The binder, a nanobody, covered a patch of an HTH luxR-type domain-containing protein from unclassified Candidatus Gastranaerophilales. On one side lay a lysine-bearing loop near the N terminus and the helix that followed it. On the other, a helix end and loop near the C terminus offered exposed backbone and nonpolar side chains.

Target sequence: MATKLTKREFDILMRACWSDADTANQLNLAPTTVRNYWVALFRKLQVNNKAMAAIKAMRLGLISIYHFII

Starting nanobody: QVQLVESGGGLVQAGGSLRLACIASGRTDDIVAAAWFRQAPGKEREFVAAIRFIVGRTYYGESVKGRFTISRDNAKNTVYLQMNRLKPEDTAVYFCAADTAYLIEPNNPKDYDFWGQGTQVTVSS

Predicted structure:
Amino acid sequence: MATKLTKREFDILMRACWSDADTANQLNLAPTTVRNYWVALFRKLQVNNKAMAAIKAMRLGLISIYHFII
Amino acid sequence: QVQLVESGGGLVQAGGSLRLACIASGRTDDIVAAAWFRQAPGKEREFVAAIRFIVGRTYYGESVKGRFTISRDNAKNTVYLQMNRLKPEDTAVYFCAADTAYLIEPNNPKDYDFWGQGTQVTVSS
């Protein structure tokens, strides 16, 4: 099963507070590509939105509140 | 790539202590977590401990909780396993493994791509 995040998925997760458009612009991706990364993140973290993804990732110890990009 | 070398294994009396080291070389900046696993003869590889480098969070197998401590020295690219109050059932080959891919669950040996050669720990009664 999907048991790990890719480096790109982690980069997307760090920008959970940003819009897909702003994330896409900074990472040189299409907005639809950013959305697809979020779909993968939601599946891997077993959540259905960005807020829950951020909370779940922190509870799992994958990231701290200080590592999210504001 | 990443190369891992374990050291510190040996023979010790029950109740004693050992400290294992896992020294990483190569592309060590890509490592985001490390783990220790152990394998006794005729058994499957068992999760012992893990540490995530970003947040410093540690994880332990139930059989070693309270007795073993995983830690990291970032300056030396080294991860340690302090093993206290050793028991004969701790006898195994201990392997370190490195994660470069942000594992969601750190306890499955099939998810790790980089492994050391193993070091033997023998605990006599």
């Amino acid at each position: 099963m999907a048991t790990k995040l890719t480096k790109r998925e982690f980069d997307i997760l760090m920008r959970a507070c940003w819009s897909d458009a702003d994330t896409a612009n900074q990472l040189n991706l299409a907005p639809t590509t950013v959305r697809n990364y979020w779909v993968a993140l939601f599946r891997k973290l077993q959540v259905n939105n960005k807020a829950m993804a951020a909370i779940k990732a922190m509870r799992l110890g994958l990231i701290s509140i200080y590592h999210f990009i504001i | 790539q990443v190369q891992l070398v374990e050291s510190g294994g040996g023979l010790v009396q029950a109740g004693g202590s050992l400290r294992l080291a896992c020294i990483a070389s190569g592309r060590t900046d890509d490592i985001v977590a490390a783990a220790w696993f152990r394998q006794a003869p005729g058994k499957e590889r068992e999760f012992v401990a893990a540490i995530r480098f970003i947040v410093g969070r540690t994880y332990y197998g139930e059989s070693v909780k309270g007795r073993f401590t995983i830690s990291r020295d970032n300056a030396k690219n080294t991860v340690y396993l302090q093993m206290n109050r050793l028991k004969p059932e701790d006898t195994a080959v201990y392997f370190c493994a490195a994660d470069t891919a942000y594992l969601i669950e750190p306890n499955n040996p099939k998810d790790y791509d980089f492994w050391g050669q193993g070091t033997q720990v023998t605990v006599s009664s």

All structures and binding outcomes described here were computed, not measured. Residues are numbered sequentially along each chain, without an antibody numbering scheme.

At the start, the binder's CDR3 ran along the target's N-terminal loop, pairing backbone with Thr3 and Leu5, while its Asp113 formed a salt bridge with target Lys4. CDR2 covered the target from Arg59 to His67. Each design was built on, and compared with, the best one so far, called the template.

## Design 1: Thr100

The first design put glutamate in place of binder Thr100, a CDR3 residue with no lasting target contact. Compared with the starting nanobody, the swap produced much tighter predicted binding, and this design became the template.

Glu100 made no stable contact either, but binder Asp99 gained a salt bridge with target Lys4, while some CDR2 packing and the backbone hydrogen bond from binder Ala101 to target Leu5 disappeared. Extra negative charge near the target's lysines may have helped, though the contacts did not fully explain the gain.

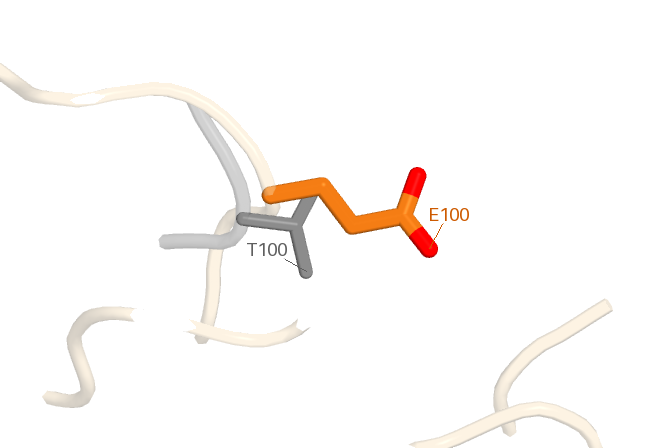
Glutamate (orange) in place of binder Thr100 (gray), with no target residue (blue in other close-ups) near enough to draw. Throughout, dashed lines are the polar contacts of just the one model drawn; only those that persist from model to model count as bonds in the text.

## Design 2: Val55 and Tyr59

Isoleucine went in place of binder Val55, which rested against target Ile63 and Ser64, and glutamate in place of Tyr59, which hydrogen-bonded to the target's Leu60 backbone. The predicted result was a loss of binding, so the template stood.

Ile55 additionally reached target Gly61 and His67, while Glu59 gave up the hydrogen bond. Broader contact thus brought no net benefit, but neither swap could be blamed individually.

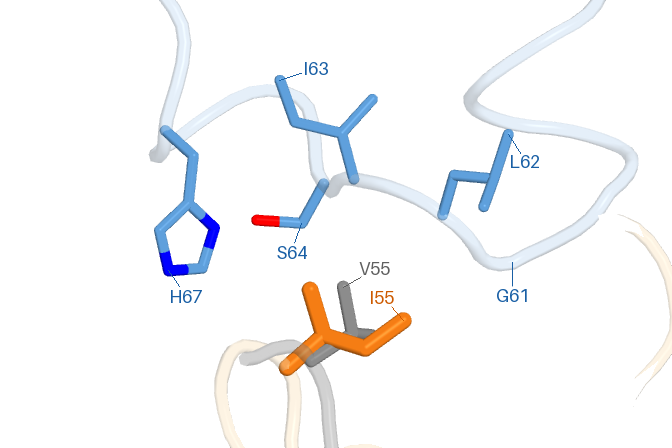
Isoleucine in place of binder Val55, beside target Gly61, Ile63, Ser64 and His67.

## Design 3: Tyr59 and Leu103

The binder received isoleucine in place of Tyr59, the partner of target Leu60, and glutamate in place of Leu103, which grazed target Thr3, Lys4 and Leu62. Here the swaps lowered predicted binding sharply and were dropped.

The complex could not be modelled reliably, leaving the new contacts unknown. One possibility was that position 103 tolerated a charge poorly, despite the nearby lysine.

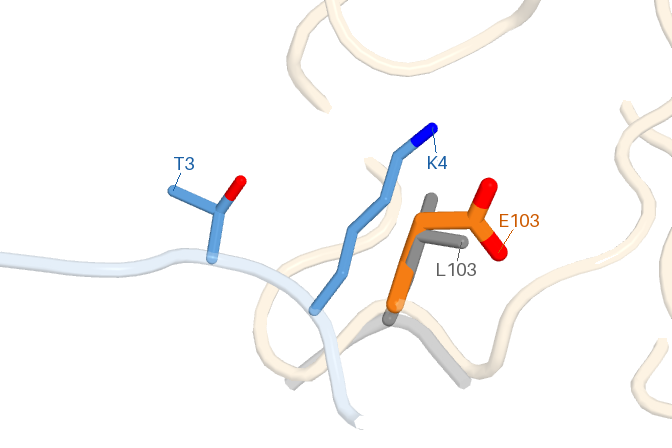
Glutamate in place of binder Leu103, near target Thr3 and Lys4.

## Design 4: Ile54 and Asn108

This design carried phenylalanine in place of binder Ile54, which touched target His67, and isoleucine in place of Asn108, which had no regular target partner. Following the swaps, predicted binding was enhanced, and both entered the template.

Phe54 lay against target Phe10 as well as His67, and binder Asp30 and Tyr102 engaged target Lys7. Ile108 stayed out of contact. A ring nestled against two target rings was the likeliest explanation, although that swap was never tested alone.

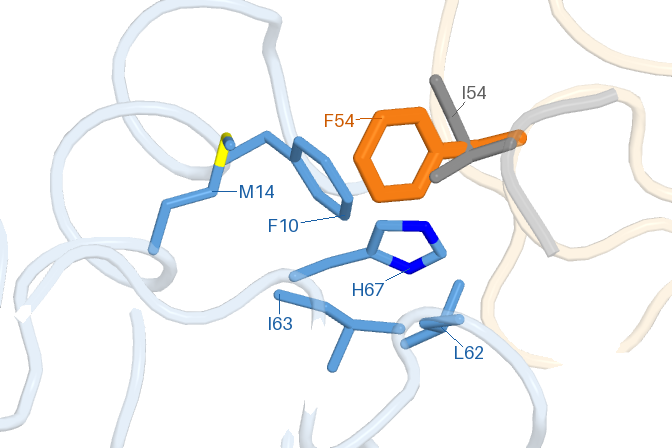
Phenylalanine in place of binder Ile54, among target Phe10, Met14, Leu62, Ile63 and His67.

## Design 5: Arg57 and Tyr102

Histidine stood in place of binder Arg57, and methionine in place of Tyr102. The arginine had hydrogen-bonded to the target's Arg59 backbone and touched Gly61; the tyrosine had paired backbone with target Leu5 and leaned on Lys7 and Phe10. Against the template, the swaps produced far looser predicted binding and were discarded.

His57 lost its hydrogen bond. Met102 kept the backbone pairing but traded target Lys7 for Leu62, and binder Asp30 also released Lys7. Losses at either site could have contributed.

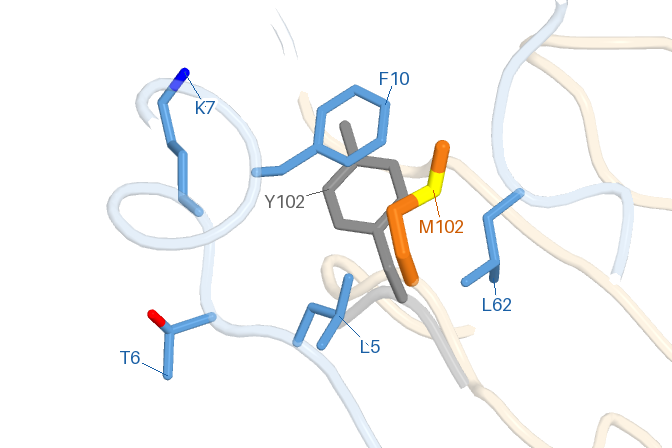
Methionine in place of binder Tyr102, with target Leu5, Lys7, Phe10 and Leu62.

## Design 6: Asp30 and Tyr59

Glutamate went in place of binder Asp30, which touched target Lys7 and made a backbone hydrogen bond to it, and threonine in place of Tyr59, bonded to target Leu60. The expected result was essentially no change in binding, and the template was retained.

Glu30 added a salt bridge with Lys7, but Thr59 lost its hydrogen bond, and binder Arg57 and Asp111 lost bonds to target Arg59 and Thr3. These changes may have cancelled, or each may have mattered little.

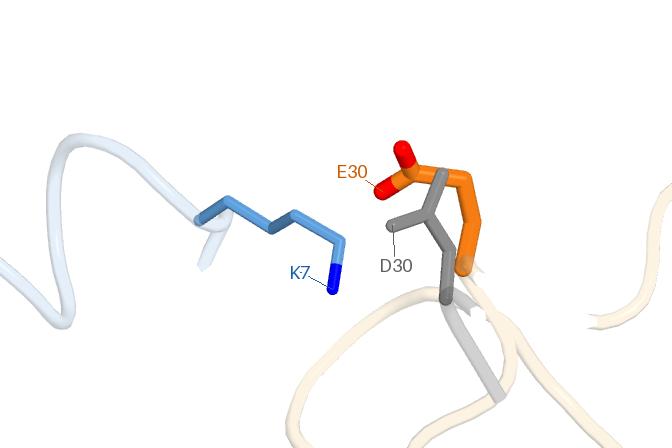
Glutamate in place of binder Asp30, next to target Lys7.

## Design 7: Phe54 and Tyr102

The binder took asparagine in place of Phe54, which lay against target Phe10 and His67, and phenylalanine in place of Tyr102, which met target Leu5, Lys7 and Phe10. Here the swaps lowered predicted binding, and neither was kept.

Phe102 preserved the tyrosine's contacts, whereas Asn54 exchanged ring packing for a hydrogen bond to the target's Leu62 backbone. This suggested that a polar bond was poor compensation for nonpolar contact at position 54, though the missing tyrosine hydroxyl might also have counted.

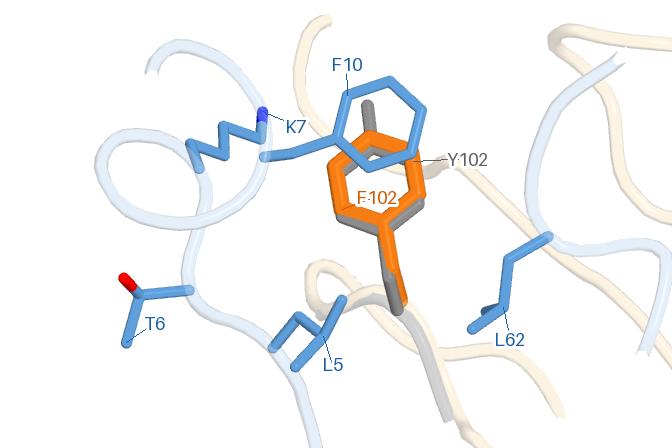
Phenylalanine in place of binder Tyr102, with target Leu5, Lys7 and Phe10.

## Design 8: Leu103

The only swap was threonine in place of binder Leu103, which rested on target Lys4. Following it, modelled binding was greatly reduced, so leucine stayed.

Thr103 still touched Lys4, and small packing shifts elsewhere offered no clear explanation. The larger, wholly nonpolar leucine may have better shielded the lysine's hydrocarbon stem or supported the shape of CDR3.

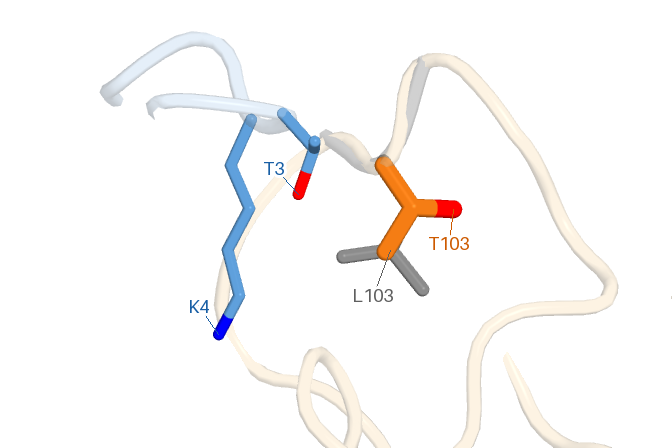
Threonine in place of binder Leu103, beside target Thr3 and Lys4.

## Design 9: Asp30 and Leu103

Alanine went in place of binder Asp30, which held target Lys7, and tyrosine in place of Leu103, which contacted target Lys4. Relative to the template, the pair produced much looser predicted binding and was set aside.

Ala30 let go of Lys7, Tyr103 only brushed the target, and binder Asp111 lost its hydrogen bond to target Thr3. The ring may have fitted poorly, with the release of Lys7 adding to the cost.

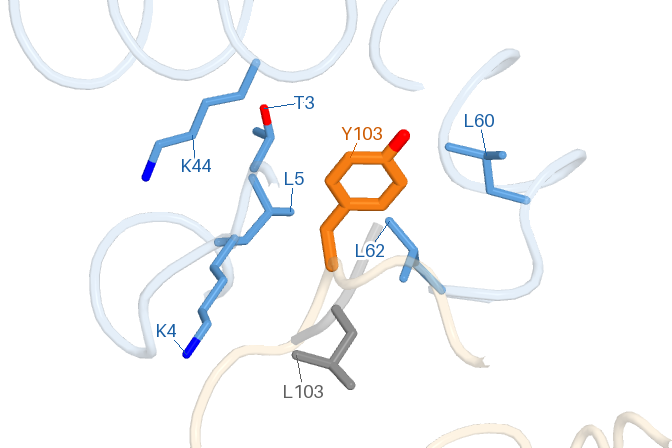
Tyrosine in place of binder Leu103, near target Thr3, Lys4, Leu5 and Leu62.

## Design 10: Ile104 and Asp111

This design had serine in place of binder Ile104 and tryptophan in place of Asp111. The isoleucine had paired backbone with target Thr3 and nestled among Thr3, Lys44 and Leu60; the aspartate had hydrogen-bonded to target Thr3 and Lys4. The computed result was a severe loss of binding, and the template stood.

No dependable arrangement of the complex emerged. Removing a nonpolar anchor, replacing a small polar partner with a bulky ring, or both, plausibly undid the hold around Thr3.

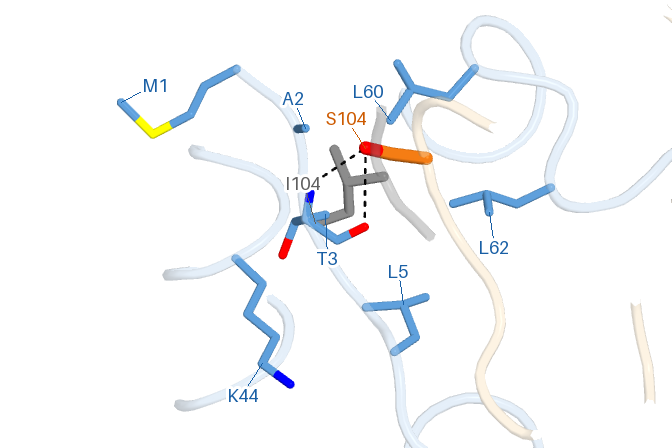
Serine in place of binder Ile104, with target Thr3, Leu5, Lys44 and Leu60.

## Design 11: Pro109

Alanine was put in place of binder Pro109, which had no persistent target contact. Here the swap kept predicted binding about steady and was not carried forward.

Ala109 likewise stayed clear of the target, suggesting that CDR3 did not depend on proline's rigidity at this point.

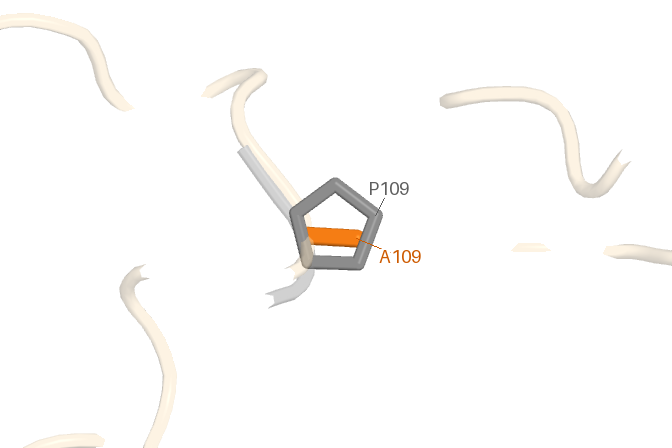
Alanine in place of binder Pro109, with no target residue close enough to show.

## Design 12: Asp30 and Tyr102

The binder received tyrosine in place of Asp30 and asparagine in place of Tyr102. Both original residues touched target Lys7, and Tyr102 also met target Leu5 and Phe10. Following the swaps, predicted binding was strongly reduced, and both were dropped.

Asn102 retained the Leu5 and Phe10 contacts, but neither new residue held Lys7. As in designs 5 and 9, uncovering this lysine accompanied a large loss and may have helped cause it.

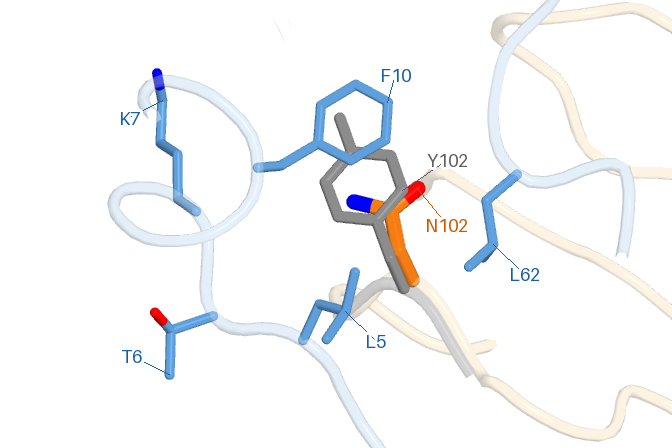
Asparagine in place of binder Tyr102, beside target Leu5, Lys7 and Phe10.

## Design 13: Asp29

Serine went in place of binder Asp29, a CDR1 residue without a stable target partner. The swap produced predicted binding roughly equivalent to that of the template, which was retained.

Ser29 found no partner either, although binder Ile104 gained contact with target Leu5. Negative charge apparently mattered little at this position.

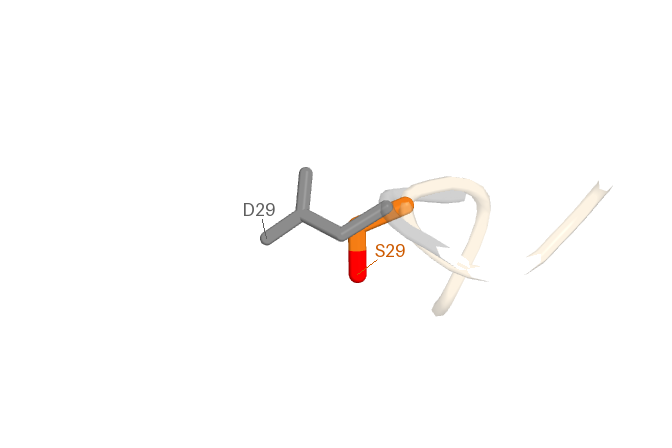
Serine in place of binder Asp29, with no target residue within drawing range.

## Design 14: Arg52 and Ala101

Asparagine stood in place of binder Arg52, which hydrogen-bonded to the target's Leu60 backbone and lay across Gly61 and Leu62. Proline stood in place of binder Ala101, which touched target Lys4. The predicted result was a large loss of binding, and neither swap survived.

The binder could not be placed with confidence. Asparagine probably lacked arginine's reach, and proline may have distorted the backbone beside the CDR3 pairing, but the effects could not be separated.

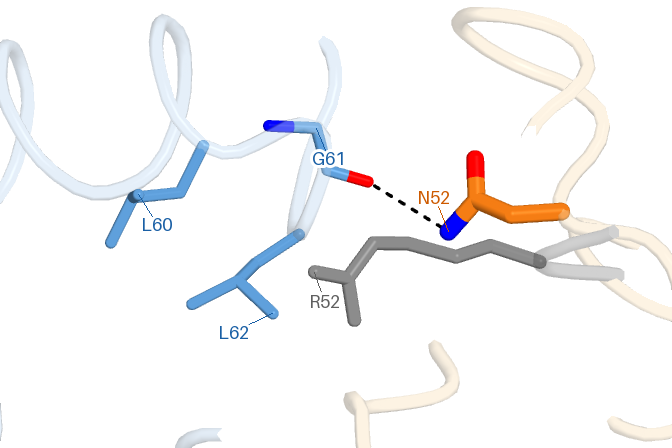
Asparagine in place of binder Arg52, near target Leu60, Gly61 and Leu62.

## Design 15: Tyr102 and Leu103

This design put leucine in place of binder Tyr102, which met target Leu5, Lys7 and Phe10, and phenylalanine in place of Leu103, which met target Lys4. Here the swaps lowered predicted binding steeply and were discarded.

The modelled complex was too uncertain to assign contacts. Both new side chains were hydrophobic, so shape, beyond nonpolar character alone, seemed to matter in this stretch.

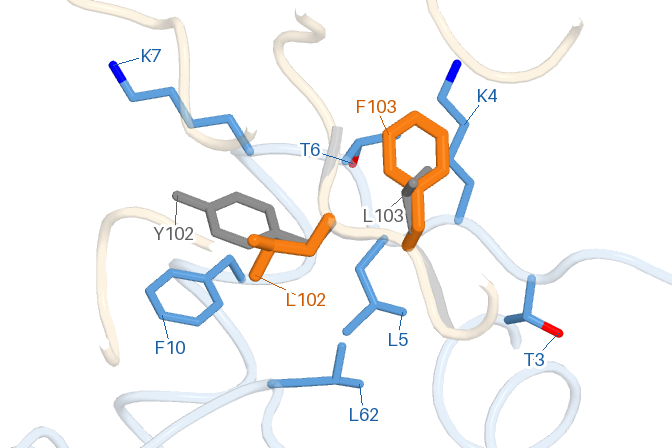
Leucine in place of binder Tyr102 and phenylalanine in place of Leu103, with target Lys4, Leu5, Lys7 and Phe10.

## Design 16: Val32 and Leu103

Serine went in place of binder Val32, which skimmed target Lys7, and isoleucine in place of Leu103, which rested on target Lys4. Following the swaps, predicted binding was practically unaltered, and the template stood.

Both new residues kept their predecessors' contacts, though binder Asp30 lost its packing against Lys7. Unlike the other replacements tried at position 103, isoleucine preserved leucine's size and aliphatic character, which probably explained the tolerance.

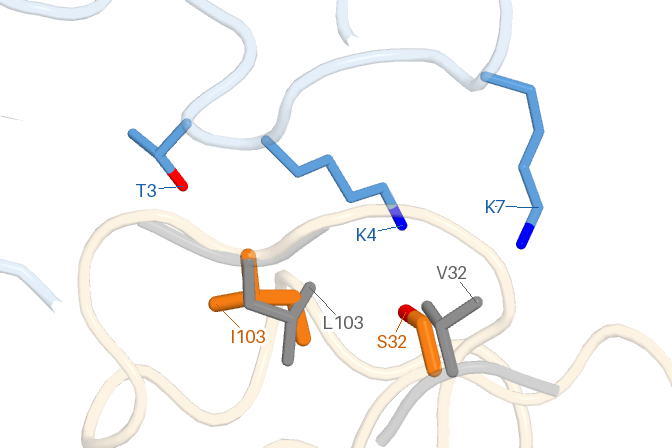
Isoleucine in place of binder Leu103 and serine in place of Val32, with target Thr3, Lys4 and Lys7.

## Design 17: Val32 and Ala101

The binder took threonine in place of Val32, at the fringe of target Lys7, and glutamate in place of Ala101, which touched target Lys4. Compared with the template, the swaps produced tighter predicted binding, and both were carried forward.

Thr32 remained peripheral, while Glu101 reached target Thr6 as well as Lys4. Binder Tyr102 regained packing against target Leu5, and binder Arg57 left target Gly61. A longer, acidic side chain plausibly suited this basic stretch, but no new salt bridge appeared and neither swap was tested alone.

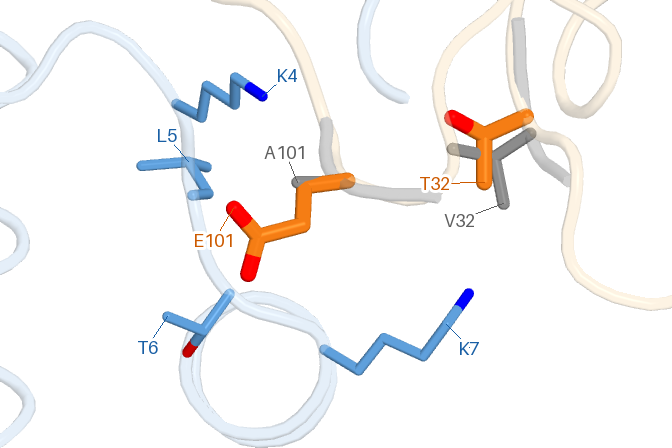
Glutamate in place of binder Ala101 and threonine in place of Val32, with target Lys4, Leu5, Thr6 and Lys7.

## Design 18: Tyr59

Leucine was put in place of binder Tyr59, which still hydrogen-bonded to the target's Leu60 backbone. The expected result was no appreciable change in binding, and tyrosine stayed.

Leu59 made no lasting contact, so the hydrogen bond appeared dispensable. Its removal alone was therefore unlikely to explain the losses in designs 2 and 3.

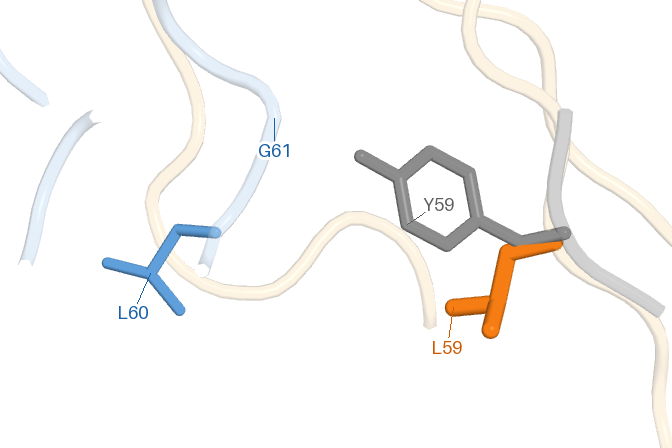
Leucine in place of binder Tyr59, near target Leu60 and Gly61.

## What the predictions favored

Design 17 was the best overall, with a confidently modelled interface and much stronger predicted binding than the starting nanobody. Its new residues were Thr32, Phe54, Glu100, Glu101 and Ile108.

Final sequence: QVQLVESGGGLVQAGGSLRLACIASGRTDDITAAAWFRQAPGKEREFVAAIRFFVGRTYYGESVKGRFTISRDNAKNTVYLQMNRLKPEDTAVYFCAADEEYLIEPNIPKDYDFWGQGTQVTVSS

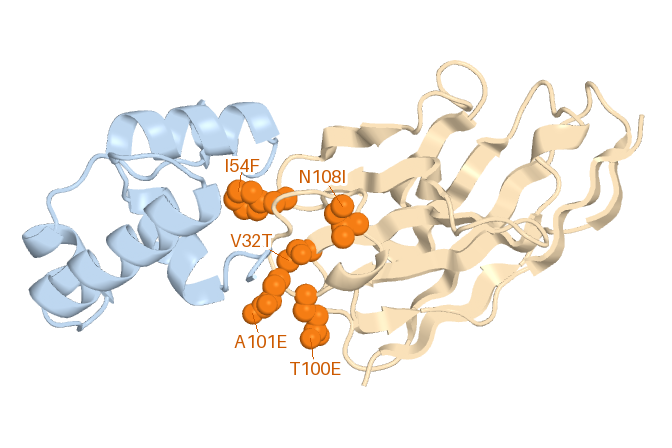
The whole final complex, with the target pale blue, the binder pale orange and the side chains that differ from the start as orange spheres.

The predictions favored a binder whose Tyr102 and Ile104 paired backbone with target Leu5 and Thr3, surrounded by acidic CDR3 residues. Binder Asp99 and Asp113 formed salt bridges with target Lys4, and Asp111 hydrogen-bonded to target Thr3. Glutamate at binder position 100 gave the only gain traceable to a single swap, and glutamate at 101 accompanied another.

They also favored leucine or isoleucine at binder position 103. On the weaker evidence of paired swaps, they preferred aromatic rings at 54 and 102 around target Phe10, a nonpolar side chain at 104, aspartate or glutamate at 30 beside target Lys7, and arginines at 52 and 57 reaching the target's backbone.

Binder positions 29, 32, 59 and 109 accepted at least some substitutions. The changes to avoid, by these predictions, were polar, charged or aromatic residues at 103 and, less certainly, removing the rings at 54 or 102, uncovering target Lys7, or disturbing the hold on target Thr3.